Q: A leucine in a loop of the target, a fimbrial chaperone from Enterobacterales, lies within reach of both chains of an antibody Fv.

The target sequence is: MTWHQEGALRIKAINPTPYYITYNKISVGQDKQLTPVEQSGMIAPFSSKIFSLKEKPILTNKVTWVVVNDYGGYQQGESTLE

The starting Fv is: VH: QVQLQESGPGLVKPSQTLSLTCTVSAYSISNGYSWNWIRQHPGKGLEWIGYIFDDGETYYNPSLKSRVTISRDTSKNQFSLKLSSVTAADTAVYYCARGLYSTKKQSWGQGTTLTVSS VL: DIQMTQSPSSLSASVGDRVTITCRASQNIDNYLAWYQQKPGKVPKPLIYSASNLQSGVPSRFSGSGSGTDFTLTISSLQPEDVATYFCHQSYEDTLTFGAGTKLELK

In silico complex, binder last:
């Protein structure tokens, strides 16, 4: 997975894996400086998806996310925003 | 390491269309980032011309928008600049660059000089 | 368009001096500011991203500060190899703009 800022109000996630990845939550930033995307979602295998923000975030090199695992549980993580 | 290289004619006559190509190696232009053209007039500062995103969407400097087209050829991993109706005022060093947002890793070409002269 | 005003347009300083270069945006740009160094005859080199973060390989004598409209690039102890023109750059809007540059010379 790679994450790219493609304008101040949108980010792109690129899924290079053969798996569907379902995000319950996606935010630009970390800890107490989070700007959530308008609508999270699922990214198909070998594909990309654009997530829009309602507000311009404080510019950061981090994205914080929550994935849904195969059992409906949640796993939180952090990735570099390029 | 990603590498960008500008190529073009070096000299263009007034009223003609300037055409430049940026060849990208070790990274796919379809895999994120903005892909930019910037120019620098002799002894002057930097002017952003425009960019094309990895999905093909383009954005242009409003002062140049009526004369500029940026396009890509994903099969050759290249993106190109066309600037129509050139004058001596378009004489500059032209750079291509990946990722001009403040948080993104940036890679710049070496630049190519383009002279508009009759 | 967001106008970026750099000050001073040029300056001379001695080796070891603390050098301060400023950049002012015509409107709030949060921290969407980068600094570049361009040595004569060379391509611009990124120095600072997100107003205050050093690019990889940039010496620690360089630092950036500010947010909103007023930004500063500081060289804590000038070295001879720091002779260059320095540009600021905003990426807050889709229309990207650069400052006019600050030319730094040795006394």

How do the two meet?

A: Every structure and every effect on binding described here is inferred by computation, not measured. Numbering runs sequentially along each chain, without an antibody scheme. The leucine is the target's L59, in a loop running from K56 to N61. Light-chain D30, N31, Y32 and Y92 line that loop, along with heavy-chain T103. Other heavy-chain residues meet the target's strand residues H4, E6, G7, R10 and K12, and its terminal E82. This design is the first template, and a mutant takes over only by outperforming it.

Q: What does heavy-chain S to G at position 102, in CDR-H3, do?

A: Predicted binding is about the same, so the template stays. The serine has no steady contact, and the glycine only grazes the target's L59. Nearby, heavy-chain Y101 gains packing and a hydrogen bond at the target's A8, and light-chain Y32 a hydrogen bond to Q5, while heavy-chain F53 loses its packing on R10. These shifts bring no net benefit.

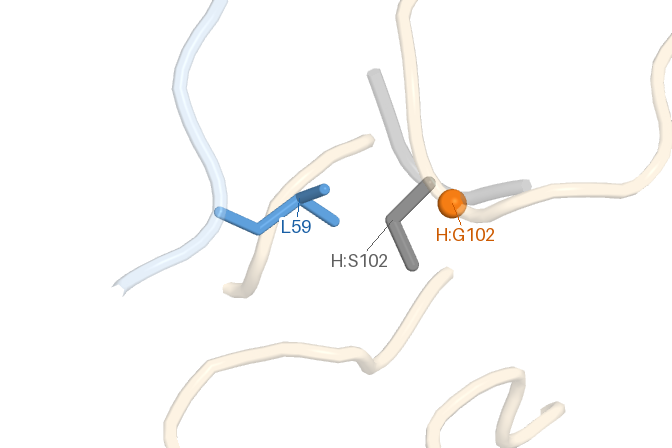
Heavy-chain S to G at position 102 beside target L59, with the old side chain gray, the new one orange and the target blue. Dashes in these pictures mark polar contacts in a single prediction; only those that persist from model to model count as bonds in the text.

Q: And light-chain Y to F at position 32, in CDR-L1?

A: Predicted binding is far weaker, with no reliable placement of the Fv. The tyrosine rests against the target's A8, P57 and L59 and hydrogen-bonds to the backbone of P57. Phenylalanine keeps the ring and lacks only the hydroxyl, which suggests that this bond anchors the loop.

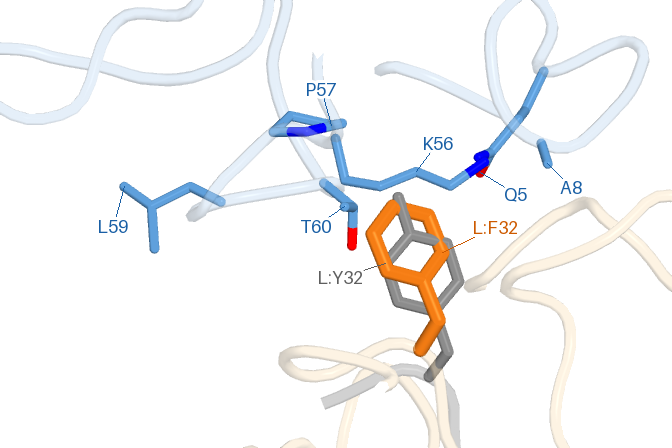
Light-chain Y to F at position 32, near target A8, P57 and L59.

Q: How about three heavy-chain mutations together: Y to D at position 33, F to Y at 53 and Y to H at 101?

A: This mutant is a poorer predicted binder. Y33 lies against the target's H4 and E82 and hydrogen-bonds to E82; aspartate gives that up, making only a backbone hydrogen bond to E6. Y53 adds a bond to the target's E6 backbone but leaves R10, and H101 stays on G7. Replacing a ring with an acid near two target glutamates may be the cost, though no mutation is isolated.

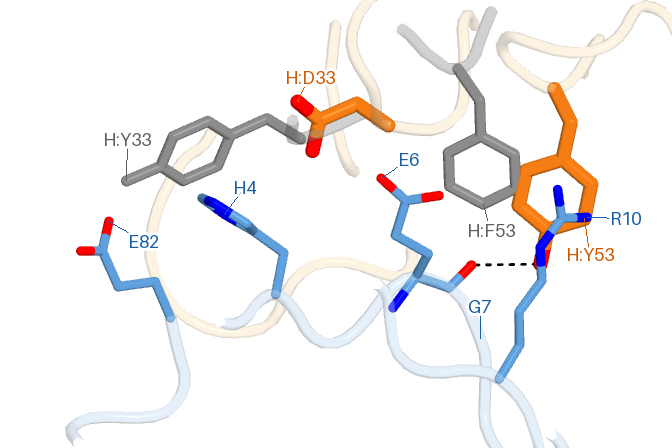
Heavy-chain Y to D at position 33 and F to Y at 53, with target H4, E6, R10 and E82.

Q: What comes of light-chain N to T at position 31?

A: The modelled interface deteriorates sharply, leaving no trustworthy arrangement. N31, in CDR-L1, sits against the target's I58 and L59 and hydrogen-bonds to the L59 backbone. Threonine is polar too, but shorter and branched, so it probably cannot stand in for the amide.

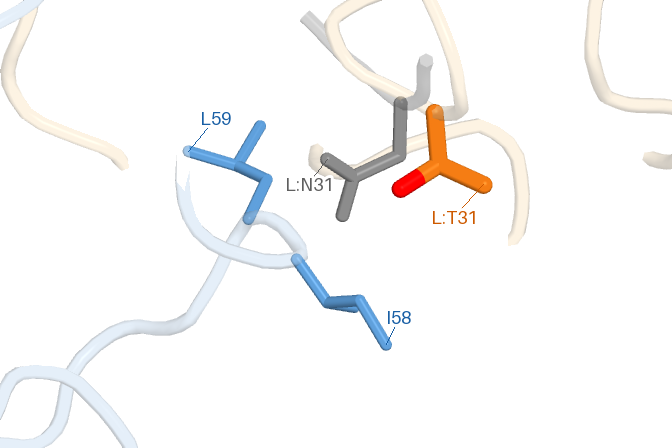
Light-chain N to T at position 31, beside target I58 and L59.

Q: Suppose heavy-chain Y to T at position 27 and D to P at 54 accompany light-chain Y to W at 32?

A: The combination is predicted to weaken binding greatly, and no dependable complex emerges. Heavy-chain Y27 only brushes the target's H4, but D54 forms a salt bridge with K12 that proline cannot make. Tryptophan also removes the light-chain hydroxyl at the target's P57. Either loss could contribute.

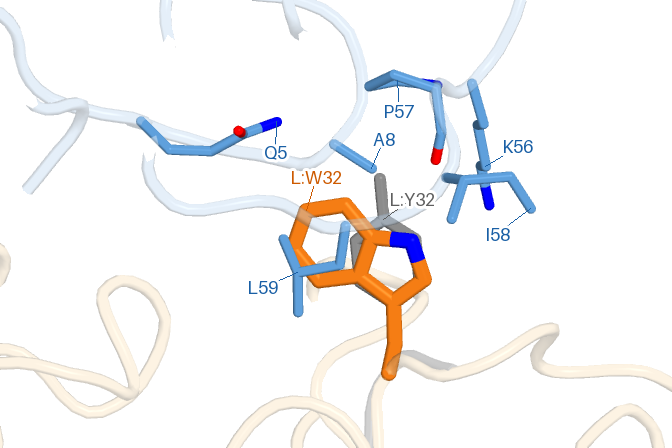
Light-chain Y to W at position 32, overlaid on the template's pose near target K56, P57 and L59.

Q: What about light-chain Y to M at position 32?

A: It is far inferior by the score, and its docking is uncertain. Methionine offers a flexible hydrophobic chain, but neither the ring nor a hydroxyl for the target's P57 backbone. As with phenylalanine, hydrophobic bulk alone seems insufficient.

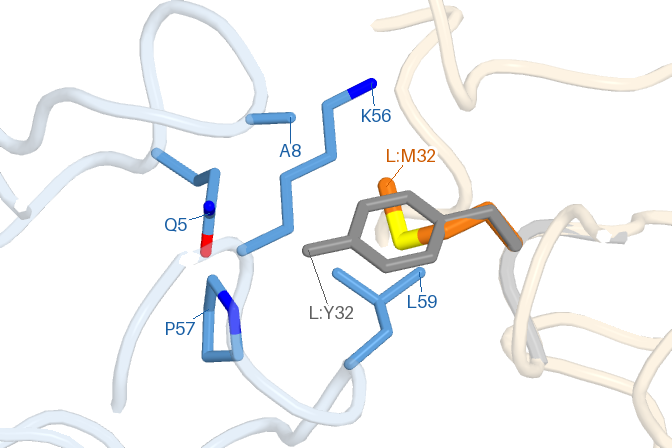
Light-chain Y to M at position 32, overlaid on the template's pose near target A8, P57 and L59.

Q: And heavy-chain K to S at position 104?

A: Predicted binding is essentially unchanged, and the template stands. Neither residue at this CDR-H3 position holds a steady contact with the target, so the lost charge appears to matter little.

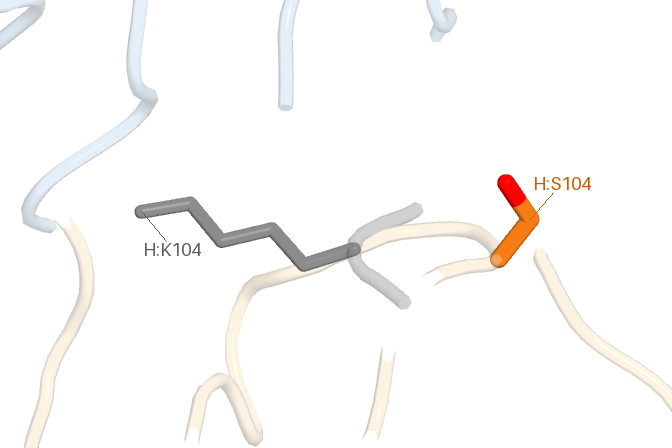
Heavy-chain K to S at position 104, with the old binder overlaid on the new pose and no target residue close enough to draw.

Q: What happens with heavy-chain D to Q at position 55 and Y to H at 101, plus light-chain Y to Q at 32?

A: The result is a much poorer predicted binder, with no settled pose. Neutral glutamine cannot keep the salt bridge from heavy-chain D55 to the target's R10, and histidine changes the ring on G7. Light-chain Y32 is also gone, which could suffice, given its single substitutions.

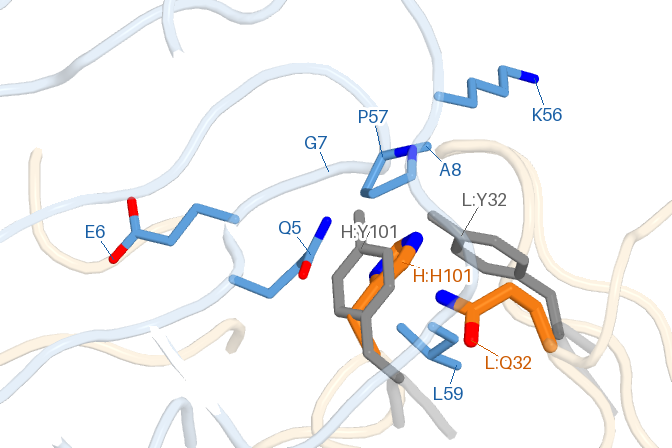
Light-chain Y to Q at position 32 and heavy-chain Y to H at 101, overlaid on the template's pose near target G7, A8, P57 and L59.

Q: Take heavy-chain S to W at position 102 and T to H at 103, with light-chain Y to E at 92. How does that fare?

A: Predicted binding is much weaker, and the Fv cannot be placed with confidence. Two larger rings may crowd CDR-H3 where T103 meets the target's L59 and T60. Glutamate could pair with the target's K56, but it removes the light-chain ring lying against that lysine. The effects cannot be separated.

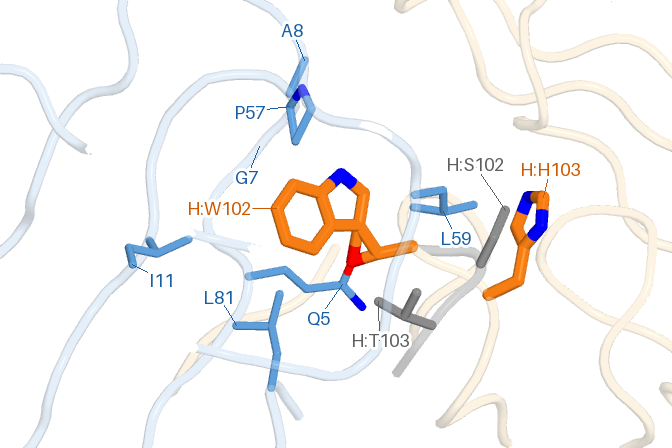
Heavy-chain S to W at position 102 and T to H at 103, near target A8, L59 and L81.

Q: And heavy-chain F to D at position 53 and D to T at 55, with light-chain E to V at 93?

A: The modelled interface deteriorates severely, with no credible docking. Heavy-chain F53 covers the target's E6 and R10, so aspartate there would trade packing for possible repulsion from E6. Threonine forfeits the salt bridge from D55 to the target's R10. Light-chain E93 scarcely reaches the target's K56, making the heavy-chain pair the likelier cause.

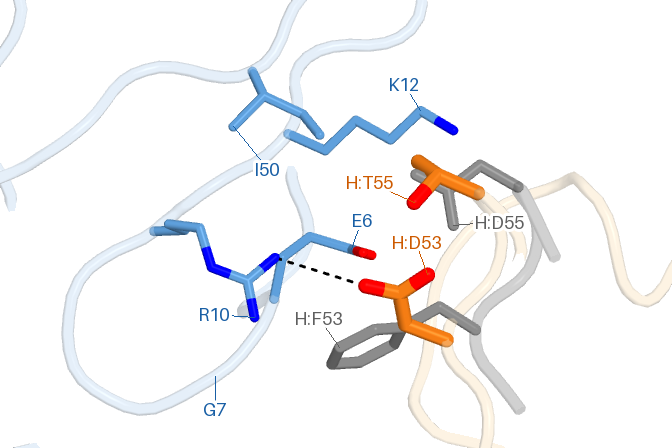
Heavy-chain F to D at position 53 and D to T at 55, near target E6, R10 and K12.

Q: What does light-chain D to L at position 30 do?

A: It is predicted to strengthen binding, and this mutant becomes the template. The aspartate, in CDR-L1, lies against the target's I58; leucine keeps that contact and adds K56. A nonpolar side chain plausibly suits the isoleucine and the lysine's hydrocarbon stem better than a carboxylate does.

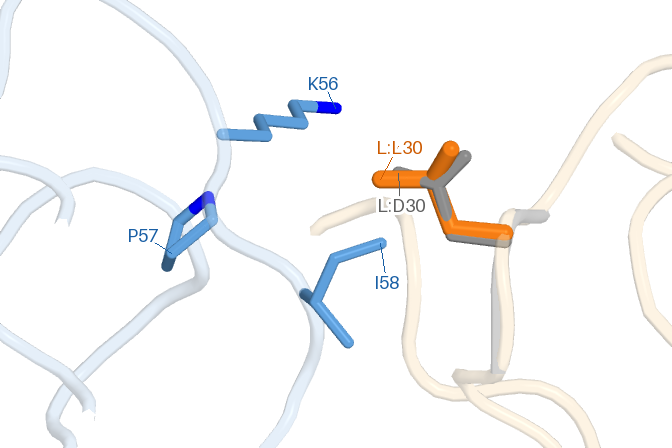
Light-chain D to L at position 30, beside target K56, P57 and I58.

Q: How about light-chain S to M at position 50, in CDR-L2?

A: The modelled interface improves, and the methionine joins the template. Serine hardly reaches the target's L59, whereas methionine extends along L59, T60 and N61. Its length probably fills space that serine leaves open.

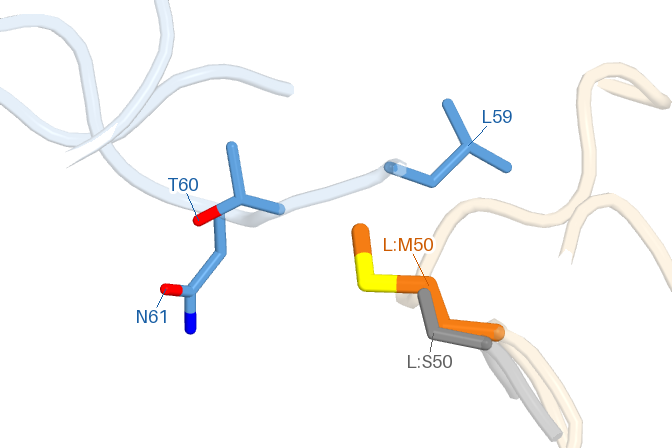
Light-chain S to M at position 50, beside target L59, T60 and N61.

Q: What follows from heavy-chain D to E at position 55, Y to F at 101 and T to P at 103?

A: Predicted binding is stronger, and all three enter the template. By this stage D55 pairs with the target's K12; the longer glutamate keeps that salt bridge, packs against K12 and hydrogen-bonds to S48. F101 spreads from the target's G7 to Q5 and A8. T103 now rests only on the target's E82, while proline also covers L59, T60, N61 and L81 and may stiffen CDR-H3. Light-chain D94 gains a hydrogen bond to the target's A8 backbone, and light-chain Y32 shifts its packing from A8 to K56. The credit belongs to the set.

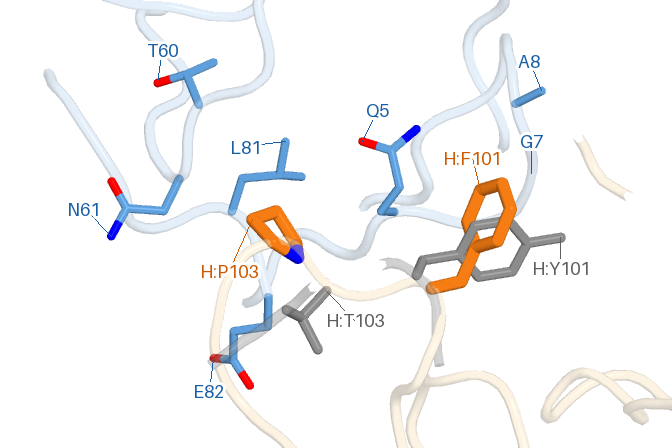
Heavy-chain T to P at position 103 and Y to F at 101, with target Q5, G7, A8, T60, N61, L81 and E82.

Q: And light-chain S to N at position 91?

A: It is about level by the score and is not kept. Both small polar residues in this CDR-L3 position only skim the target's K56 and L59.

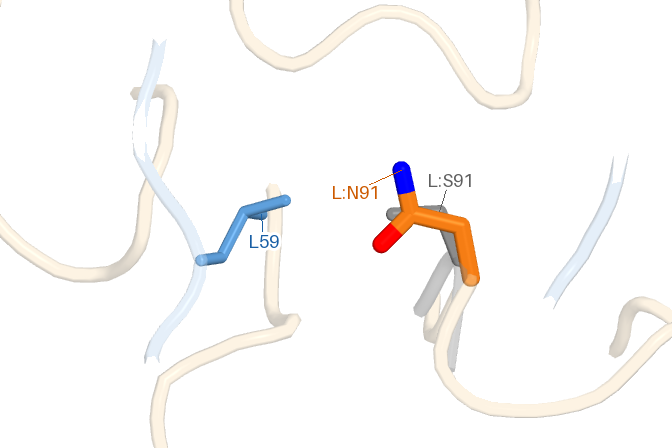
Light-chain S to N at position 91, near target L59.

Q: What if light-chain L to D at position 30 restores the original residue?

A: Predicted binding is far weaker. In this template leucine only lightly touches the target's K56, P57 and I58, while aspartate packs on I58, so the contacts do not explain the size of the drop. A penalty for placing charge against isoleucine would fit both directions of the swap.

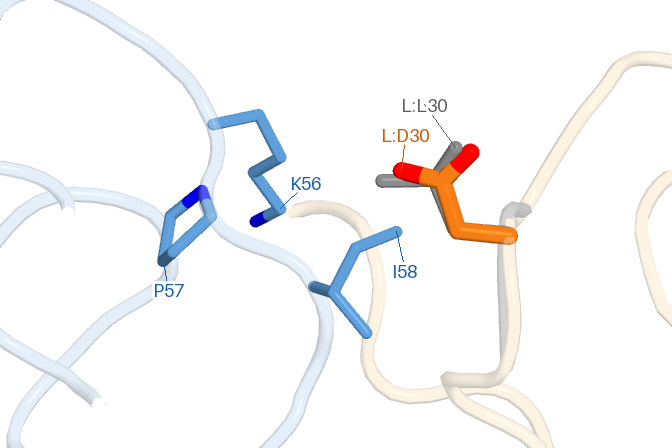
Light-chain L to D at position 30, beside target K56, P57 and I58.

Q: How do heavy-chain Y to R at position 33, F to P at 53 and P to V at 103 fare together?

A: They make a far poorer predicted binder. R33 gains a salt bridge to the target's E82 and a hydrogen bond to H4. However, P53 loses the packing on the target's E6, and V103 retains only N61 from the proline's broad patch. The lost packing may outweigh the new polar bonds, though the arginine is not tested alone.

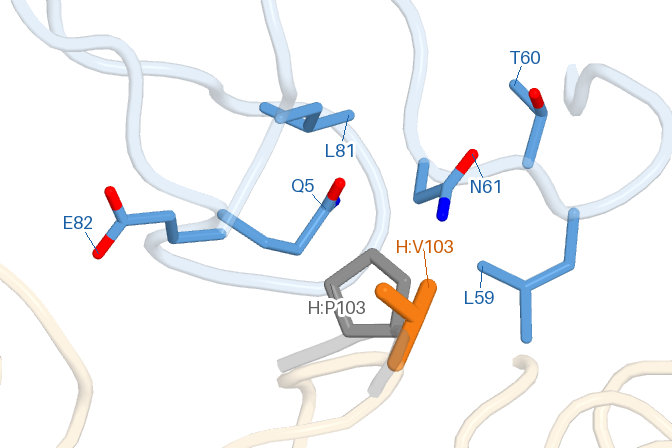
Heavy-chain P to V at position 103, near target L59, T60, N61, L81 and E82.

Q: What does light-chain Y to F at position 32 do in the present template?

A: It is predicted to weaken binding sharply here too. Phenylalanine touches the target's P57 and T60, but loses the P57 backbone bond and the packing on K56 and L59. Heavy-chain P103 also comes off the target's L59, T60 and N61, suggesting that the hydroxyl helps seat this loop against both chains.

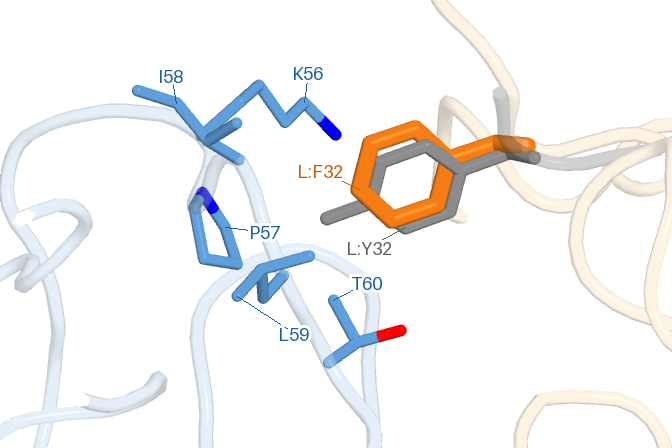
Light-chain Y to F at position 32, with target K56, P57, L59 and T60.

Q: And heavy-chain D to H at position 54 and E to L at 55, with light-chain D to Y at 94?

A: This mutant is far inferior by the score, with no convincing pose. Both heavy-chain salt bridges to the target's K12 are removed, along with the bond to S48, and light-chain D94 is no longer there to bond to the A8 backbone. Any relief of the repulsion between heavy-chain D54 and the target's E6 apparently does not compensate.

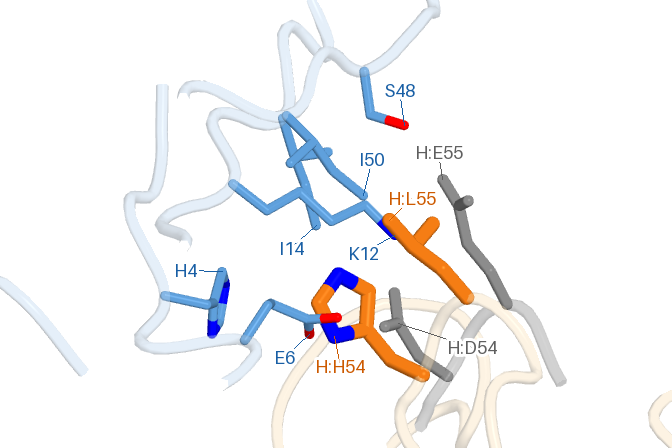
Heavy-chain D to H at position 54 and E to L at 55, overlaid on the template's pose near target E6, K12 and S48.

Q: Which design comes out best?

A: The template carrying light-chain L30 and M50 with heavy-chain E55, F101 and P103. Its predicted binding is far stronger than the starting design's, and its interface is modelled with confidence.

Its sequence is: VH: QVQLQESGPGLVKPSQTLSLTCTVSAYSISNGYSWNWIRQHPGKGLEWIGYIFDEGETYYNPSLKSRVTISRDTSKNQFSLKLSSVTAADTAVYYCARGLFSPKKQSWGQGTTLTVSS VL: DIQMTQSPSSLSASVGDRVTITCRASQNILNYLAWYQQKPGKVPKPLIYMASNLQSGVPSRFSGSGSGTDFTLTISSLQPEDVATYFCHQSYEDTLTFGAGTKLELK

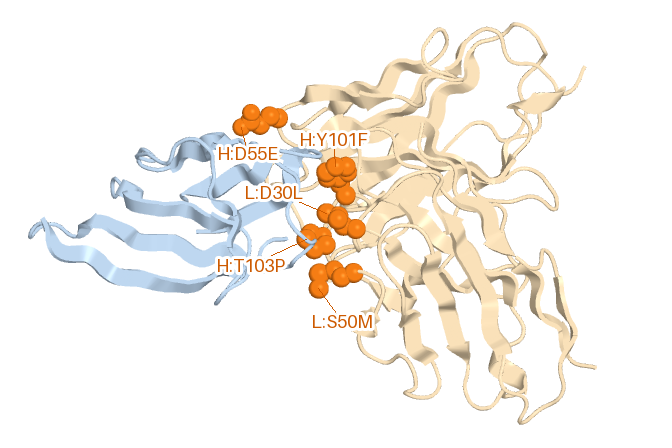
The final complex, with the target pale blue, the binder pale orange and the side chains that differ from the start as orange spheres.

Q: What does this target want from a binder?

A: The predictions favor hydrogen bonds to the backbone of the target's K56 to N61 loop, surrounded by nonpolar packing. That means light-chain tyrosine at 32 for P57 and asparagine at 31 for L59, with leucine at 30 and methionine at 50 alongside.

With less certainty, because these positions change only in groups, they favor heavy-chain proline at 103 between that loop and the target's terminus, rings at heavy-chain 33, 53 and 101 and light-chain 92, and acids at heavy-chain 54 and 55 facing the target's K12. Heavy-chain E57 pairs with the target's R10 but is never varied.

They disfavor replacing light-chain Y32 or N31, even conservatively, returning aspartate to light-chain 30, and combinations that strip rings or acids from CDR-H2. Small side chains at heavy-chain 102 and 104 and light-chain 91 make little predicted difference.